# Nanobody substitutions against a TfoX N-terminal domain-containing protein

Target, a TfoX N-terminal domain-containing protein from Dehalogenimonas (possibly a single domain of it): MKWEKCSTELSATLAAATAGSPAQKRMMFGCPAYFINDNMVTGVHQSNIILRLSEADRRSMFKEFDEAAPFEPFSGRSMKEYLALPAVVSDNSTVFQSWLSKAFG

Starting nanobody (VHH): QVQLQESGGGLVQAGGSLRLSCAASGSISIDHIMGWYRQAPGKEREFVAAIPRVGRTDYADSVKGRFTISRDNAKNTVYLQMNSLKPEDTAVYYCAVQRFLRLSPDYWGQGTQVTVSS

The two are predicted to dock like this:
């Protein structure tokens, strides 16, 4: 059986960053996901932290970071409200926290 | 709208096996996850297993290695093969459908009783 493994390092980073938030944590297919009002706000998919962002914030992310990508967990199907954070963002605590706060809203 | 109908429940002795089926009517899209939940008397409904249209299946720790979820996309039917059943598996089993990235299922079946006697 093949299984998709998400980054344990990013999982720990996200757990620390979401501590004390009102989000509900669920393990989804072995990876952490955090929900507010029944929608995932953030989570880990393979090697990326995933954020749900407004259209304006997604446009800003794509303009600023060439490596930002749409979240596409199914081949050929992107999840319109979500993007995959590039490592340059998730590895920088201050930048990451700024974008994470936009996902919480 | 999606309607779900479970079948295959019943009474079985510990160590035995059952196979549950759930037929879905209505539109099932690629981002729908089909799954099974269960509820024992006096307890909250708990996750058992889930299967997306493509990709990895997921299981609760208490059933890993004993239960197998599978799916026939042509029939819009999901199955739960339950082996090595224990009295602790006694519950009403519910089929469910949810969208990927949602916390809660959007649609539930009526449930089918599984009783495991010792």
């Amino acid at each position: 059986m093949k299984w998709e493994k998400c980054s344990t390092e990013l999982s720990a980073t996200l757990a620390a960053a979401t501590a004390g938030s009102p989000a509900q944590k669920r393990m989804m297919f072995g990876c952490p996901a955090y929900f507010i009002n029944d929608n995932m706000v953030t989570g880990v998919h393979q090697s990326n932290i995933i954020l749900r962002l407004s259209e304006a914030d997604r446009r800003s992310m794509f303009k600023e970071f060439d490596e930002a990508a749409p979240f596409e967990p199914f081949s050929g199907r992107s999840m319109k409200e979500y993007l995959a954070l590039p490592a340059v963002v998730s590895d920088n605590s201050t930048v990451f926290q700024s974008w994470l706060s936009k996902a919480f809203g | 709208q999606v309607q779900l109908q479970e079948s295959g429940g019943g009474l079985v002795q510990a160590g035995g096996s059952l196979r549950l089926s759930c037929a879905a009517s209505g539109s099932i899209s690629i981002d729908h996850i089909m799954g099974w939940y269960r509820q024992a008397p006096g307890k909250e409904r708990e996750f058992v297993a889930a299967i997306p249209r493509v990709g990895r299946t997921d299981y609760a720790d208490s059933v890993k290695g004993r239960f197998t979820i599978s799916r026939d996309n042509a029939k819009n039917t999901v199955y739960l093969q339950m082996n090595s059943l224990k009295p602790e598996d006694t519950a009403v089993y519910y089929c469910a459908v949810q969208r990927f990235l949602r916390l809660s299922p959007d649609y539930w079946g009526q449930g089918t009783q599984v009783t495991v006697s010792s």

The target site combines strand residues, including Arg26, Met28, Phe35 and Met40, with loops carrying Trp3, Phe29, Asp38, Phe71, Phe74, Arg77 and Met79. Numbering is sequential along each chain and follows no antibody scheme.

All structures here are computed, as is each change's effect on binding; nothing is measured. Substitutions are always in the binder, and each variant is compared with the baseline, the best design up to that point.

## CDR1 and CDR2 beside the target's aromatic loops

Arg56→Tyr replaces a CDR2 arginine that rests against target Trp3. Predicted affinity is about the same, and the starting design remains the baseline. Tyrosine also lies against Trp3, which binder Val54 now reaches too. Either side chain can offer a flat face to an indole ring, which may explain the tie.

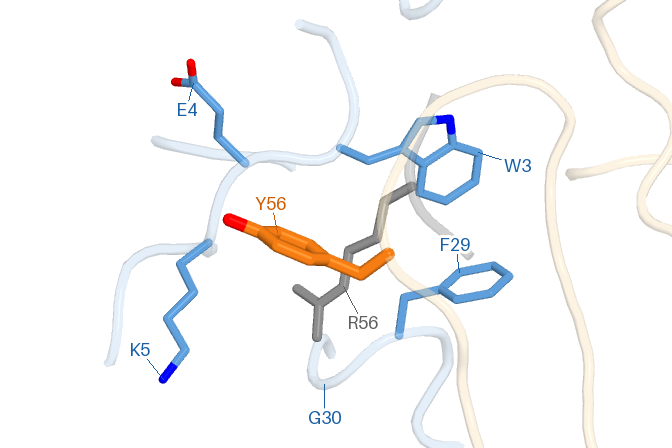
Arg56→Tyr near target Trp3 and Phe29, with the old side chain gray, the new one orange and target residues blue. Only one of the repeated predictions is pictured each time, with dashes for its possible hydrogen bonds; the description keeps to bonds found in a majority of the models.

Val54→Asp alters a CDR2 residue that only grazes target Phe74. The variant comes out ahead in the prediction and becomes the baseline. Aspartate makes equally little contact, but binder Pro52 now meets Phe74. The benefit may come from a shift in the loop, since the new side chain's own contacts do not explain it.

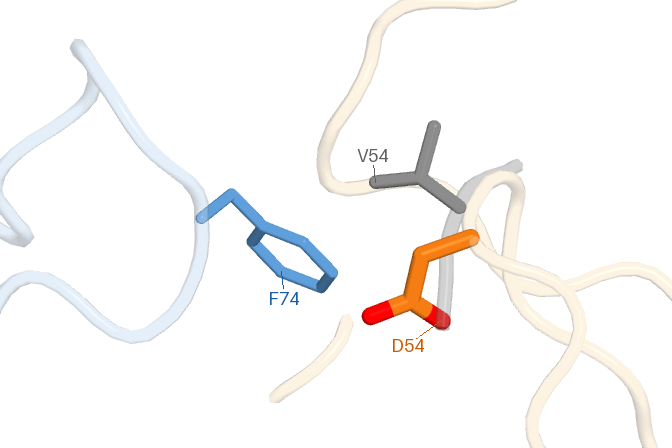
Val54→Asp beside target Phe74.

With Asp54 in place, Arg56→Tyr again replaces the arginine lying on target Trp3. This time it is expected to reduce affinity and is dropped. Tyrosine contacts target Met1 and Trp3, so no lost contact accounts for the result. Its effect appears to depend on the neighboring binder residue at position 54.

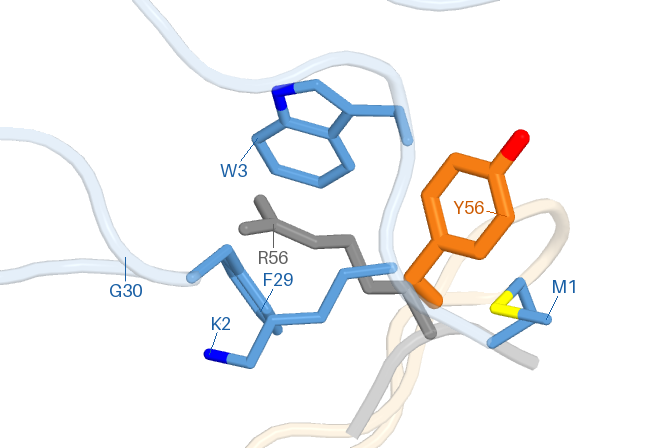
Arg56→Tyr with target Met1, Lys2 and Trp3.

In CDR1, Ile33→Gln exchanges a side chain that sits against target Phe29. The prediction puts this variant behind the baseline. Glutamine only brushes target Met28 and Phe29, suggesting that the flexible, polar side chain gives up useful hydrophobic contact in this setting.

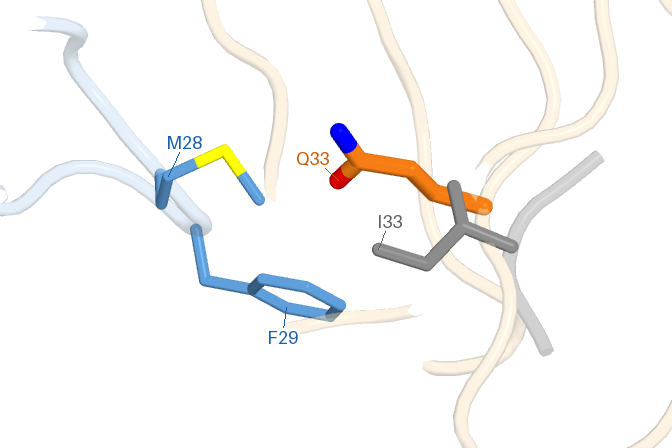
Ile33→Gln next to target Met28 and Phe29.

## CDR3 along target Asp38 and Met40

Leu101→Gly removes a side chain nestled among target Met40, Phe71, Met79 and Tyr82, at a position whose backbone hydrogen-bonds to that of Met40. The prediction is roughly level, so leucine stays. Glycine preserves the backbone bond, while binder Phe100 gains contact with target Met79 and binder Arg102 loses its packing against target Asn39. Phe100 may partly make up for the missing leucine.

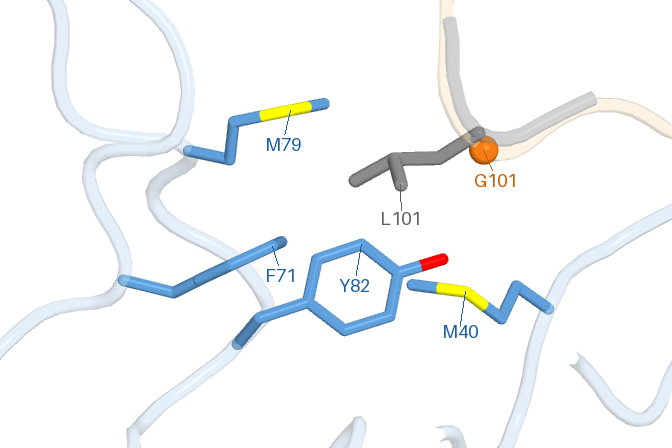
Leu101→Gly among target Met40, Phe71, Met79 and Tyr82.

Leu103→Ala shortens a residue that lies across target Arg26, Phe35 and Asp38 and hydrogen-bonds to Asp38 through its backbone. It is expected to reduce affinity. Alanine keeps the Phe35 and Asp38 contacts but trades packing against Arg26 for a backbone hydrogen bond, and binder Arg56 gains a bond to the target Trp3 backbone. These bonds apparently do not replace leucine's larger nonpolar surface.

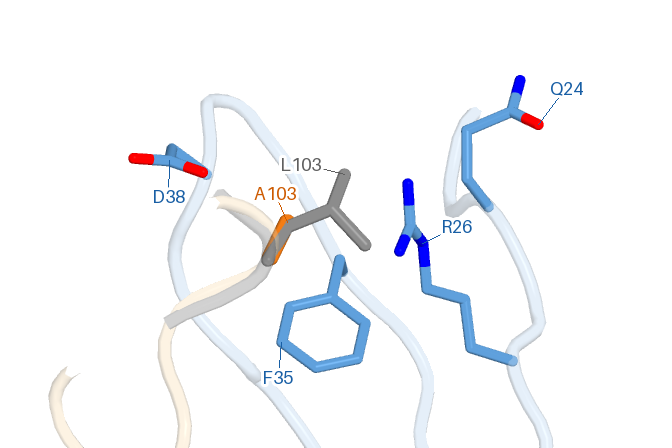
Leu103→Ala with target Gln24, Arg26, Phe35 and Asp38.

Phe100→Tyr adds a hydroxyl to the ring that contacts target Phe71, Pro73 and Phe74. Expected affinity is essentially unchanged, and the baseline stands. Tyrosine retains those partners and also reaches target Trp3 and Phe29, so the shared aromatic ring probably matters more than the hydroxyl.

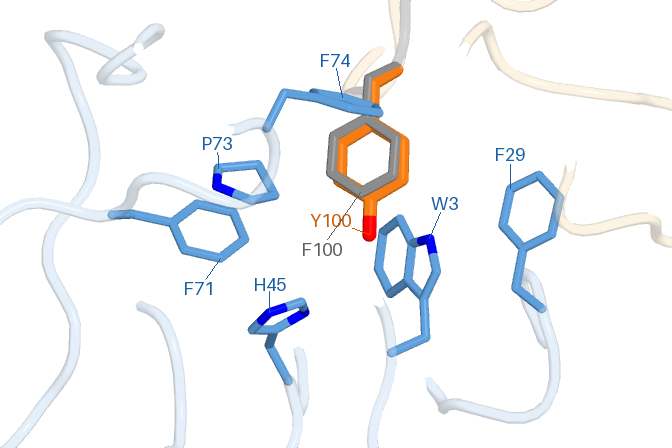
Phe100→Tyr amid target Trp3, Phe29, Phe71, Pro73 and Phe74.

Leu101→Lys puts a charged side chain where leucine meets target Met40, Phe71, Met79 and Tyr82. The variant falls far behind in the prediction. No reliable bound arrangement emerges, leaving its contacts unknown. A likely cause is the cost of burying a charge among nonpolar groups, which glycine avoids.

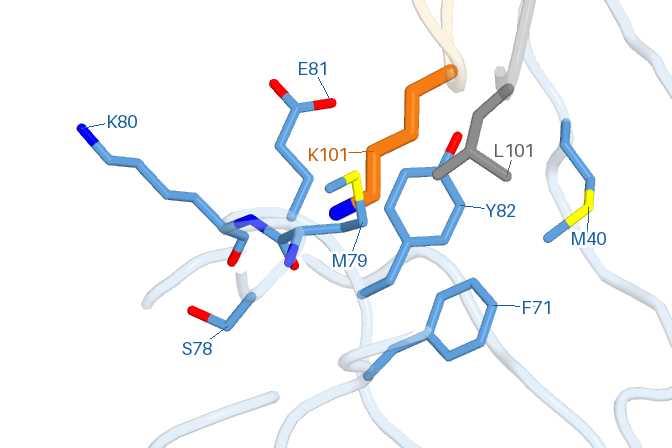
Leu101→Lys overlaid on the baseline's pose, near target Met40, Phe71, Met79 and Tyr82.

## The loops around target Phe29 and Asp38

Arg56→Asp/Asp58→Glu/Phe100→Tyr/Ser104→Thr spans CDR2 and CDR3. The original residues contact, respectively, target Trp3, Phe29, the Phe71, Pro73 and Phe74 patch, and Asp38. Together the substitutions are expected to reduce affinity. Binder Glu58 and Thr104 preserve their contacts and Tyr100 extends its reach as before, while Asp56 meets target Lys2 instead of Trp3. Binder Gly55 gains a backbone bond to target Met1, but binder Arg99 approaches target Arg77. That repulsion could contribute, though no single substitution can be blamed.

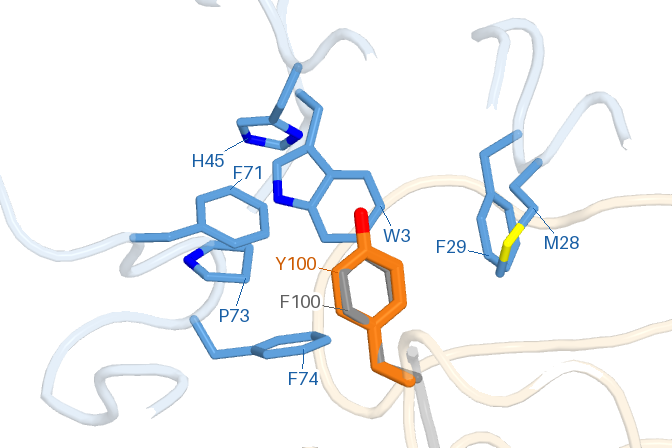
Phe100→Tyr within the combined variant, with target Trp3, Phe29, Phe71 and Phe74.

Ile33→Ser places a small polar residue where isoleucine leans on target Phe29. It comes out behind in the prediction. Serine has no stable target contact, although binder framework residue Phe47 now touches target Arg26. As with glutamine, weaker packing against Phe29 is a plausible cause.

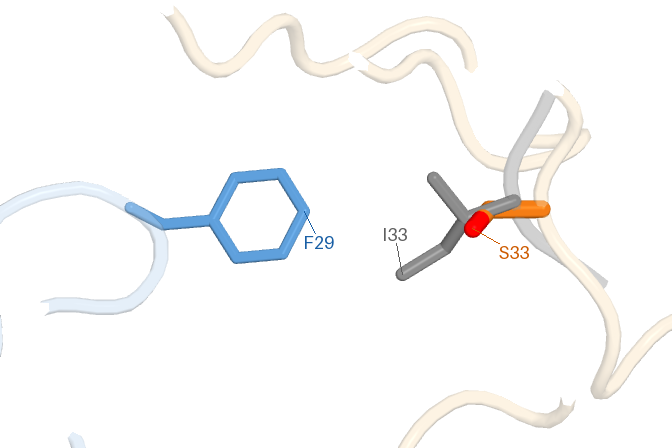
Ile33→Ser beside target Phe29.

Ser29→Asn/Thr57→Asp/Asp58→Leu/Leu103→Tyr involves every CDR. Binder Ser29 has no consistent partner and Thr57 merely skims target Phe29. Binder Asp58 touches Phe29 and bonds to its backbone, while Leu103 covers target Arg26, Phe35 and Asp38. A large drop in affinity is expected, and the complex cannot be modelled with confidence. Losing the Asp58 hydrogen bond or crowding position 103 could be responsible, but the effects cannot be separated.

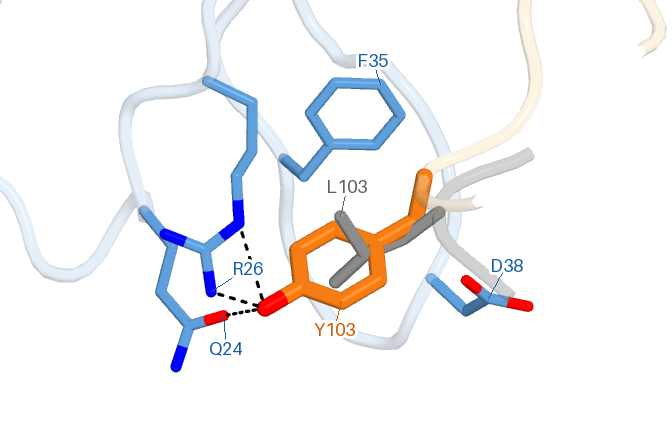
Leu103→Tyr within the combined variant, with target Gln24, Arg26, Phe35 and Asp38.

Ile33→Gln/Arg56→Phe/Arg102→Lys/Ser104→Thr changes the isoleucine on target Phe29 and the arginine on target Trp3. In CDR3, Arg102 forms a salt bridge with target Asp38 and a hydrogen bond with Asn39, while Ser104 bonds to Asp38. The combination is expected to enhance affinity, and all four substitutions enter the baseline.

Binder Phe56 now contacts target Trp3, Phe29 and Phe74. Lys102 keeps the Asn39 bond without the salt bridge, Thr104 keeps the Asp38 bonds, and Gln33 hardly reaches Phe29. Target Arg77 gains a backbone hydrogen bond from binder Ile30 and a salt bridge with Asp54, while binder Phe100 loses target Phe71. Aromatic packing by Phe56 may help, but it is not isolated. Ile33→Gln, unfavorable alone, may simply be carried by the others.

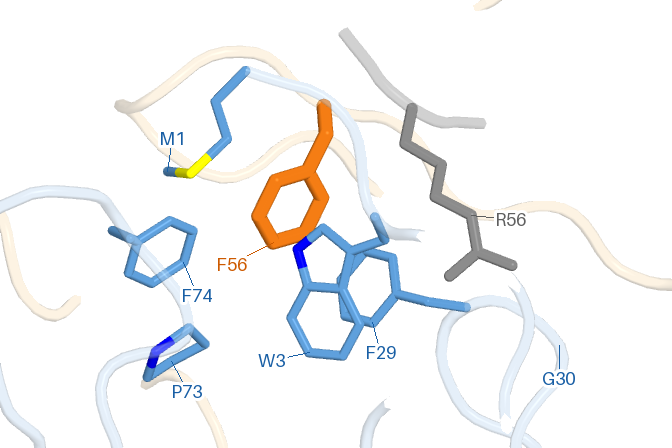
Arg56→Phe within the combined variant, with target Trp3, Phe29 and Phe74.

## The CDR3 backbone

Leu101→Gly is repeated on this baseline, where leucine still touches target Met40, Phe71, Met79 and Tyr82. The variant comes out ahead in the prediction and is carried forward. The backbone bond to Met40 survives. Binder Ile30 and Asp31 gain contact with target Phe74, and Gln33 settles against target Phe29. Meanwhile Ile30 leaves target Arg77 and binder Pro52 leaves Phe74. Glycine may let the loops seat differently, a freedom that brought no clear benefit with the earlier neighbors.

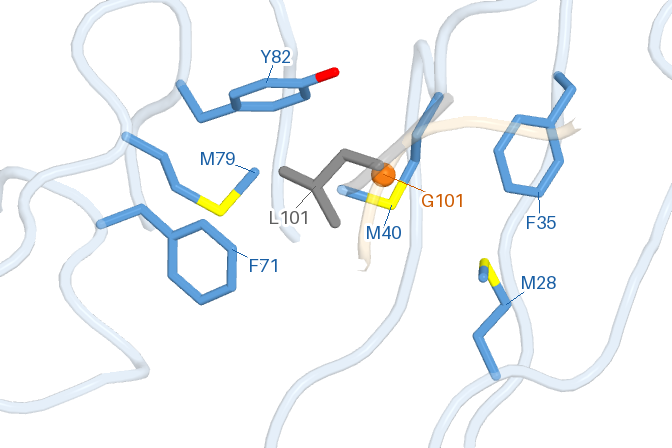
Leu101→Gly with target Met28, Phe35, Met40, Phe71, Met79 and Tyr82.

Leu103→Pro replaces a residue now lying against target Gln24, Arg26, Phe35 and Asp38, with backbone hydrogen bonds to Asp38. The substitution is expected to reduce affinity sharply. Proline touches only Phe35 and Asp38, and those bonds vanish. So do the bond from binder Gly101 to target Met40 and the contacts of framework Tyr37 and Phe47 with target Arg26. Proline lacks an amide hydrogen and restricts the backbone, which probably disrupts pairing along this stretch.

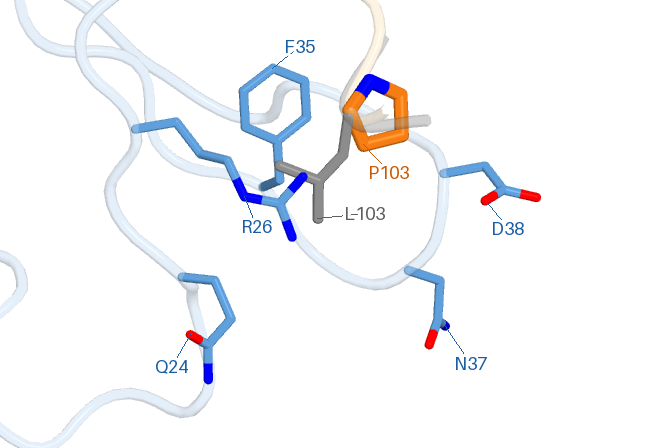
Leu103→Pro with target Gln24, Arg26, Phe35 and Asp38.

## The aromatic cluster and the target's N-terminus

Asp54→Val/Phe56→Ile/Phe100→Ile/Thr104→Tyr alters CDR2 and CDR3. In the baseline, Asp54 touches target Lys2 and bonds to the Trp3 backbone, Phe56 lies along target Glu4 and Lys5, and Thr104 bonds to target Asp38. Phe100 is surrounded by target Trp3, Met28, Phe29, Met40, Phe71, Phe74 and Met79. The prediction places this variant far behind.

Val54 touches Trp3 without the hydrogen bond, Ile56 moves to Phe29, and Ile100 loses Trp3, Met40 and Phe71. Tyr104 gives up the side-chain bond to Asp38, and the salt bridge from binder Asp31 to target Arg77 disappears. Poorer filling of the aromatic cluster is one plausible cause among several.

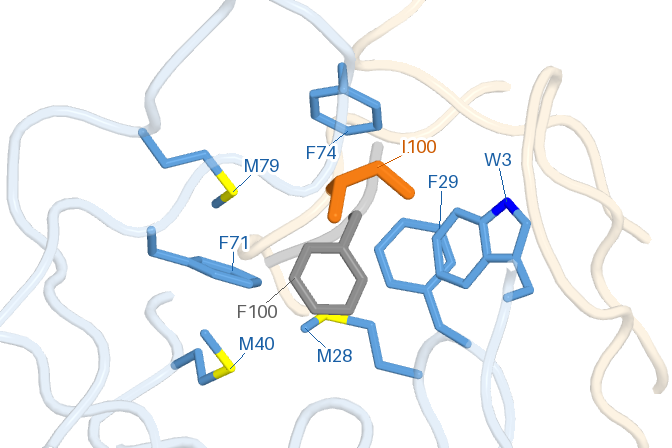
Phe100→Ile within the combined variant, among target Trp3, Phe29, Met40, Phe71 and Phe74.

Asp54→Arg/Gly55→Pro/Phe56→Val/Phe100→Asn changes the CDR2 stretch along target Lys2 to Lys5, where Gly55 lightly touches Trp3, together with the ring inside the cluster. Predicted affinity falls steeply, and no trustworthy pose is found. Asparagine probably suits the nonpolar pocket poorly and proline may distort CDR2, but neither is tested alone.

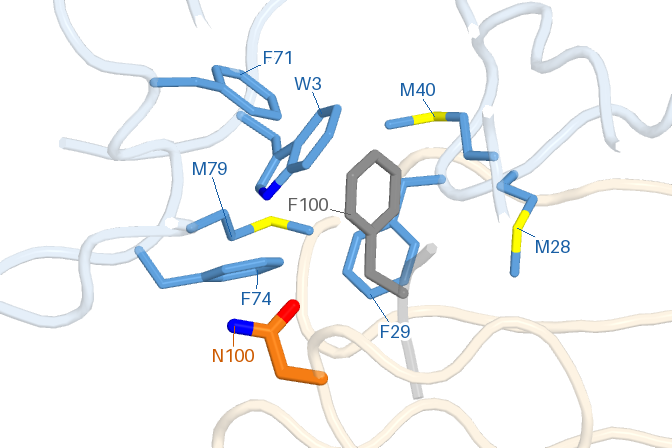
Phe100→Asn overlaid on the baseline's pose, with target Trp3, Phe29, Met40, Phe71 and Phe74.

Ser29→Asp/Asp54→Ile/Phe56→Tyr/Asp58→Asn again replaces two binder residues that meet the target's N-terminal segment. Of the others, Ser29 grazes target Arg77, and Asp58 touches target Met27 and bonds to the backbones of Phe29 and Gly30. This variant comes out behind in the prediction. Asp29 gains a salt bridge with Arg77, Ile54 contacts target Trp3 and Phe74, and Tyr56 makes backbone bonds with Phe29 and Gly30. However, the bonds from position 54 to Trp3 and from position 58 to Phe29 are lost, which may outweigh those gains.

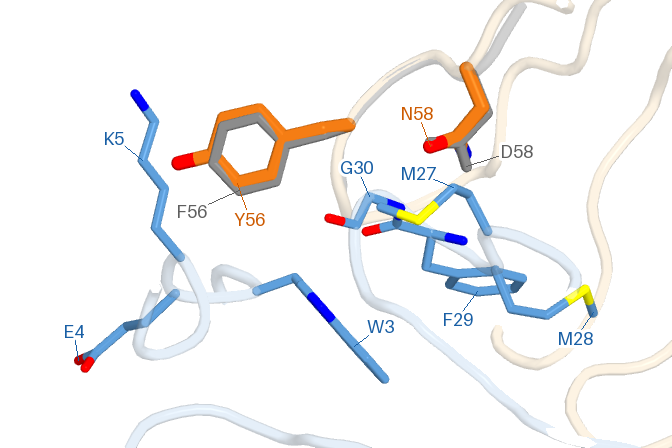
Phe56→Tyr/Asp58→Asn with target Trp3, Lys5, Met27, Phe29 and Gly30.

Gln33→Val puts a short, branched side chain where glutamine rests on target Phe29. It is expected to reduce affinity. Valine scarcely reaches the ring, which binder Phe56 now contacts, and binder Asp58 loses target Met27 and its bond to Gly30. Reaching Phe29 seems to matter more at position 33 than hydrophobicity alone.

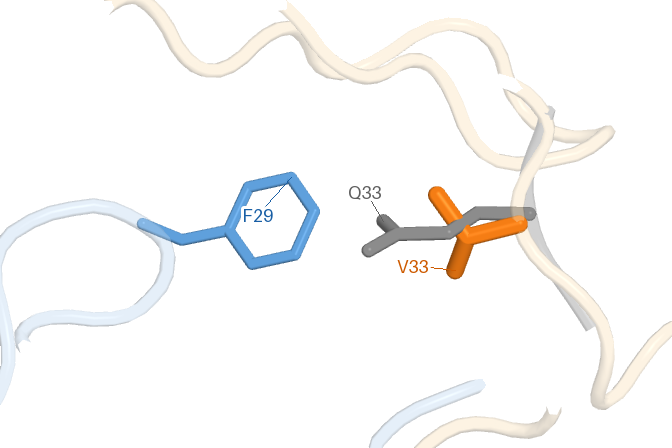
Gln33→Val beside target Phe29, with the baseline binder overlaid on the variant's pose.

Phe56→Tyr, on its own, modifies the ring lying along target Glu4 and Lys5. The prediction shows no clear difference, so phenylalanine stays. Tyrosine contacts target Trp3 and Lys5, suggesting that this edge of the site accommodates either ring.

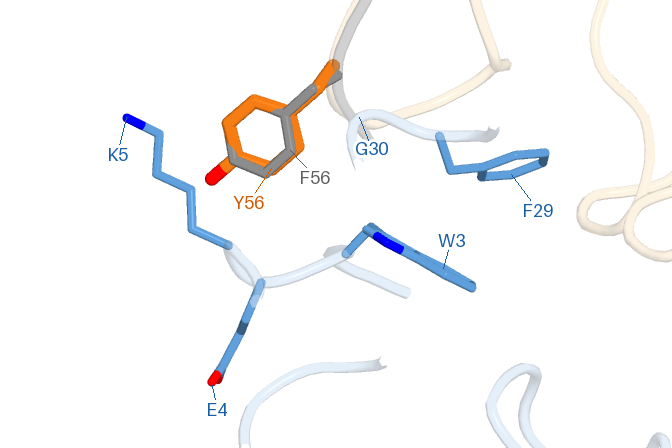
Phe56→Tyr near target Trp3, Glu4 and Lys5.

## The whole interface

The best design carries Ile33→Gln/Val54→Asp/Arg56→Phe/Leu101→Gly/Arg102→Lys/Ser104→Thr. It comes out far ahead of the starting nanobody in the prediction, with a confidently modelled interface.

Its sequence: QVQLQESGGGLVQAGGSLRLSCAASGSISIDHQMGWYRQAPGKEREFVAAIPRDGFTDYADSVKGRFTISRDNAKNTVYLQMNSLKPEDTAVYYCAVQRFGKLTPDYWGQGTQVTVSS

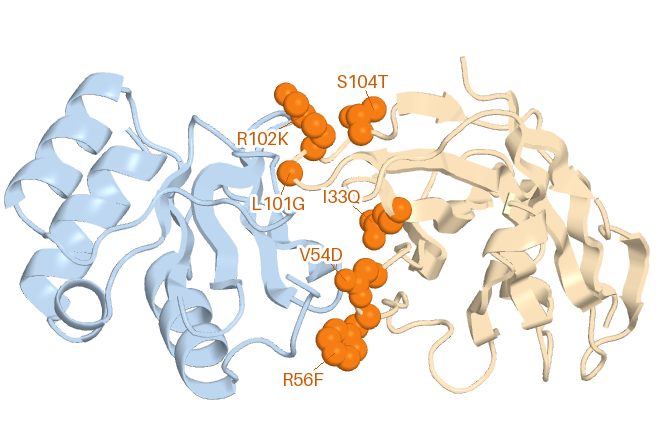
The final complex, with the target pale blue, the binder pale orange and side chains that differ from the start as orange spheres.

The predictions favor a binder whose CDR3 pairs with the target backbone, from position 101 to Met40 and from position 103 to Asp38. Around that pairing they favor an aromatic ring at 100 for the target's cluster of aromatics and methionines, leucine at 103 against target Arg26 and Phe35, and serine or threonine at 104 to bond with Asp38. Position 101 accepts leucine or glycine, with glycine preferred alongside the other retained substitutions.

In CDR2, the favored design has aspartates at 54 and 58 bonding to the target backbone, and phenylalanine at 56, where tyrosine does about as well. In CDR1, Asp31 pairs with target Arg77, and position 33 appears to need a side chain that reaches target Phe29: isoleucine in the early setting, glutamine in the final one.

The predictions disfavor lysine at binder position 101, proline or alanine at 103, and short side chains at 33. Removing the ring at 100 also looks risky, although that evidence comes only from combined substitutions.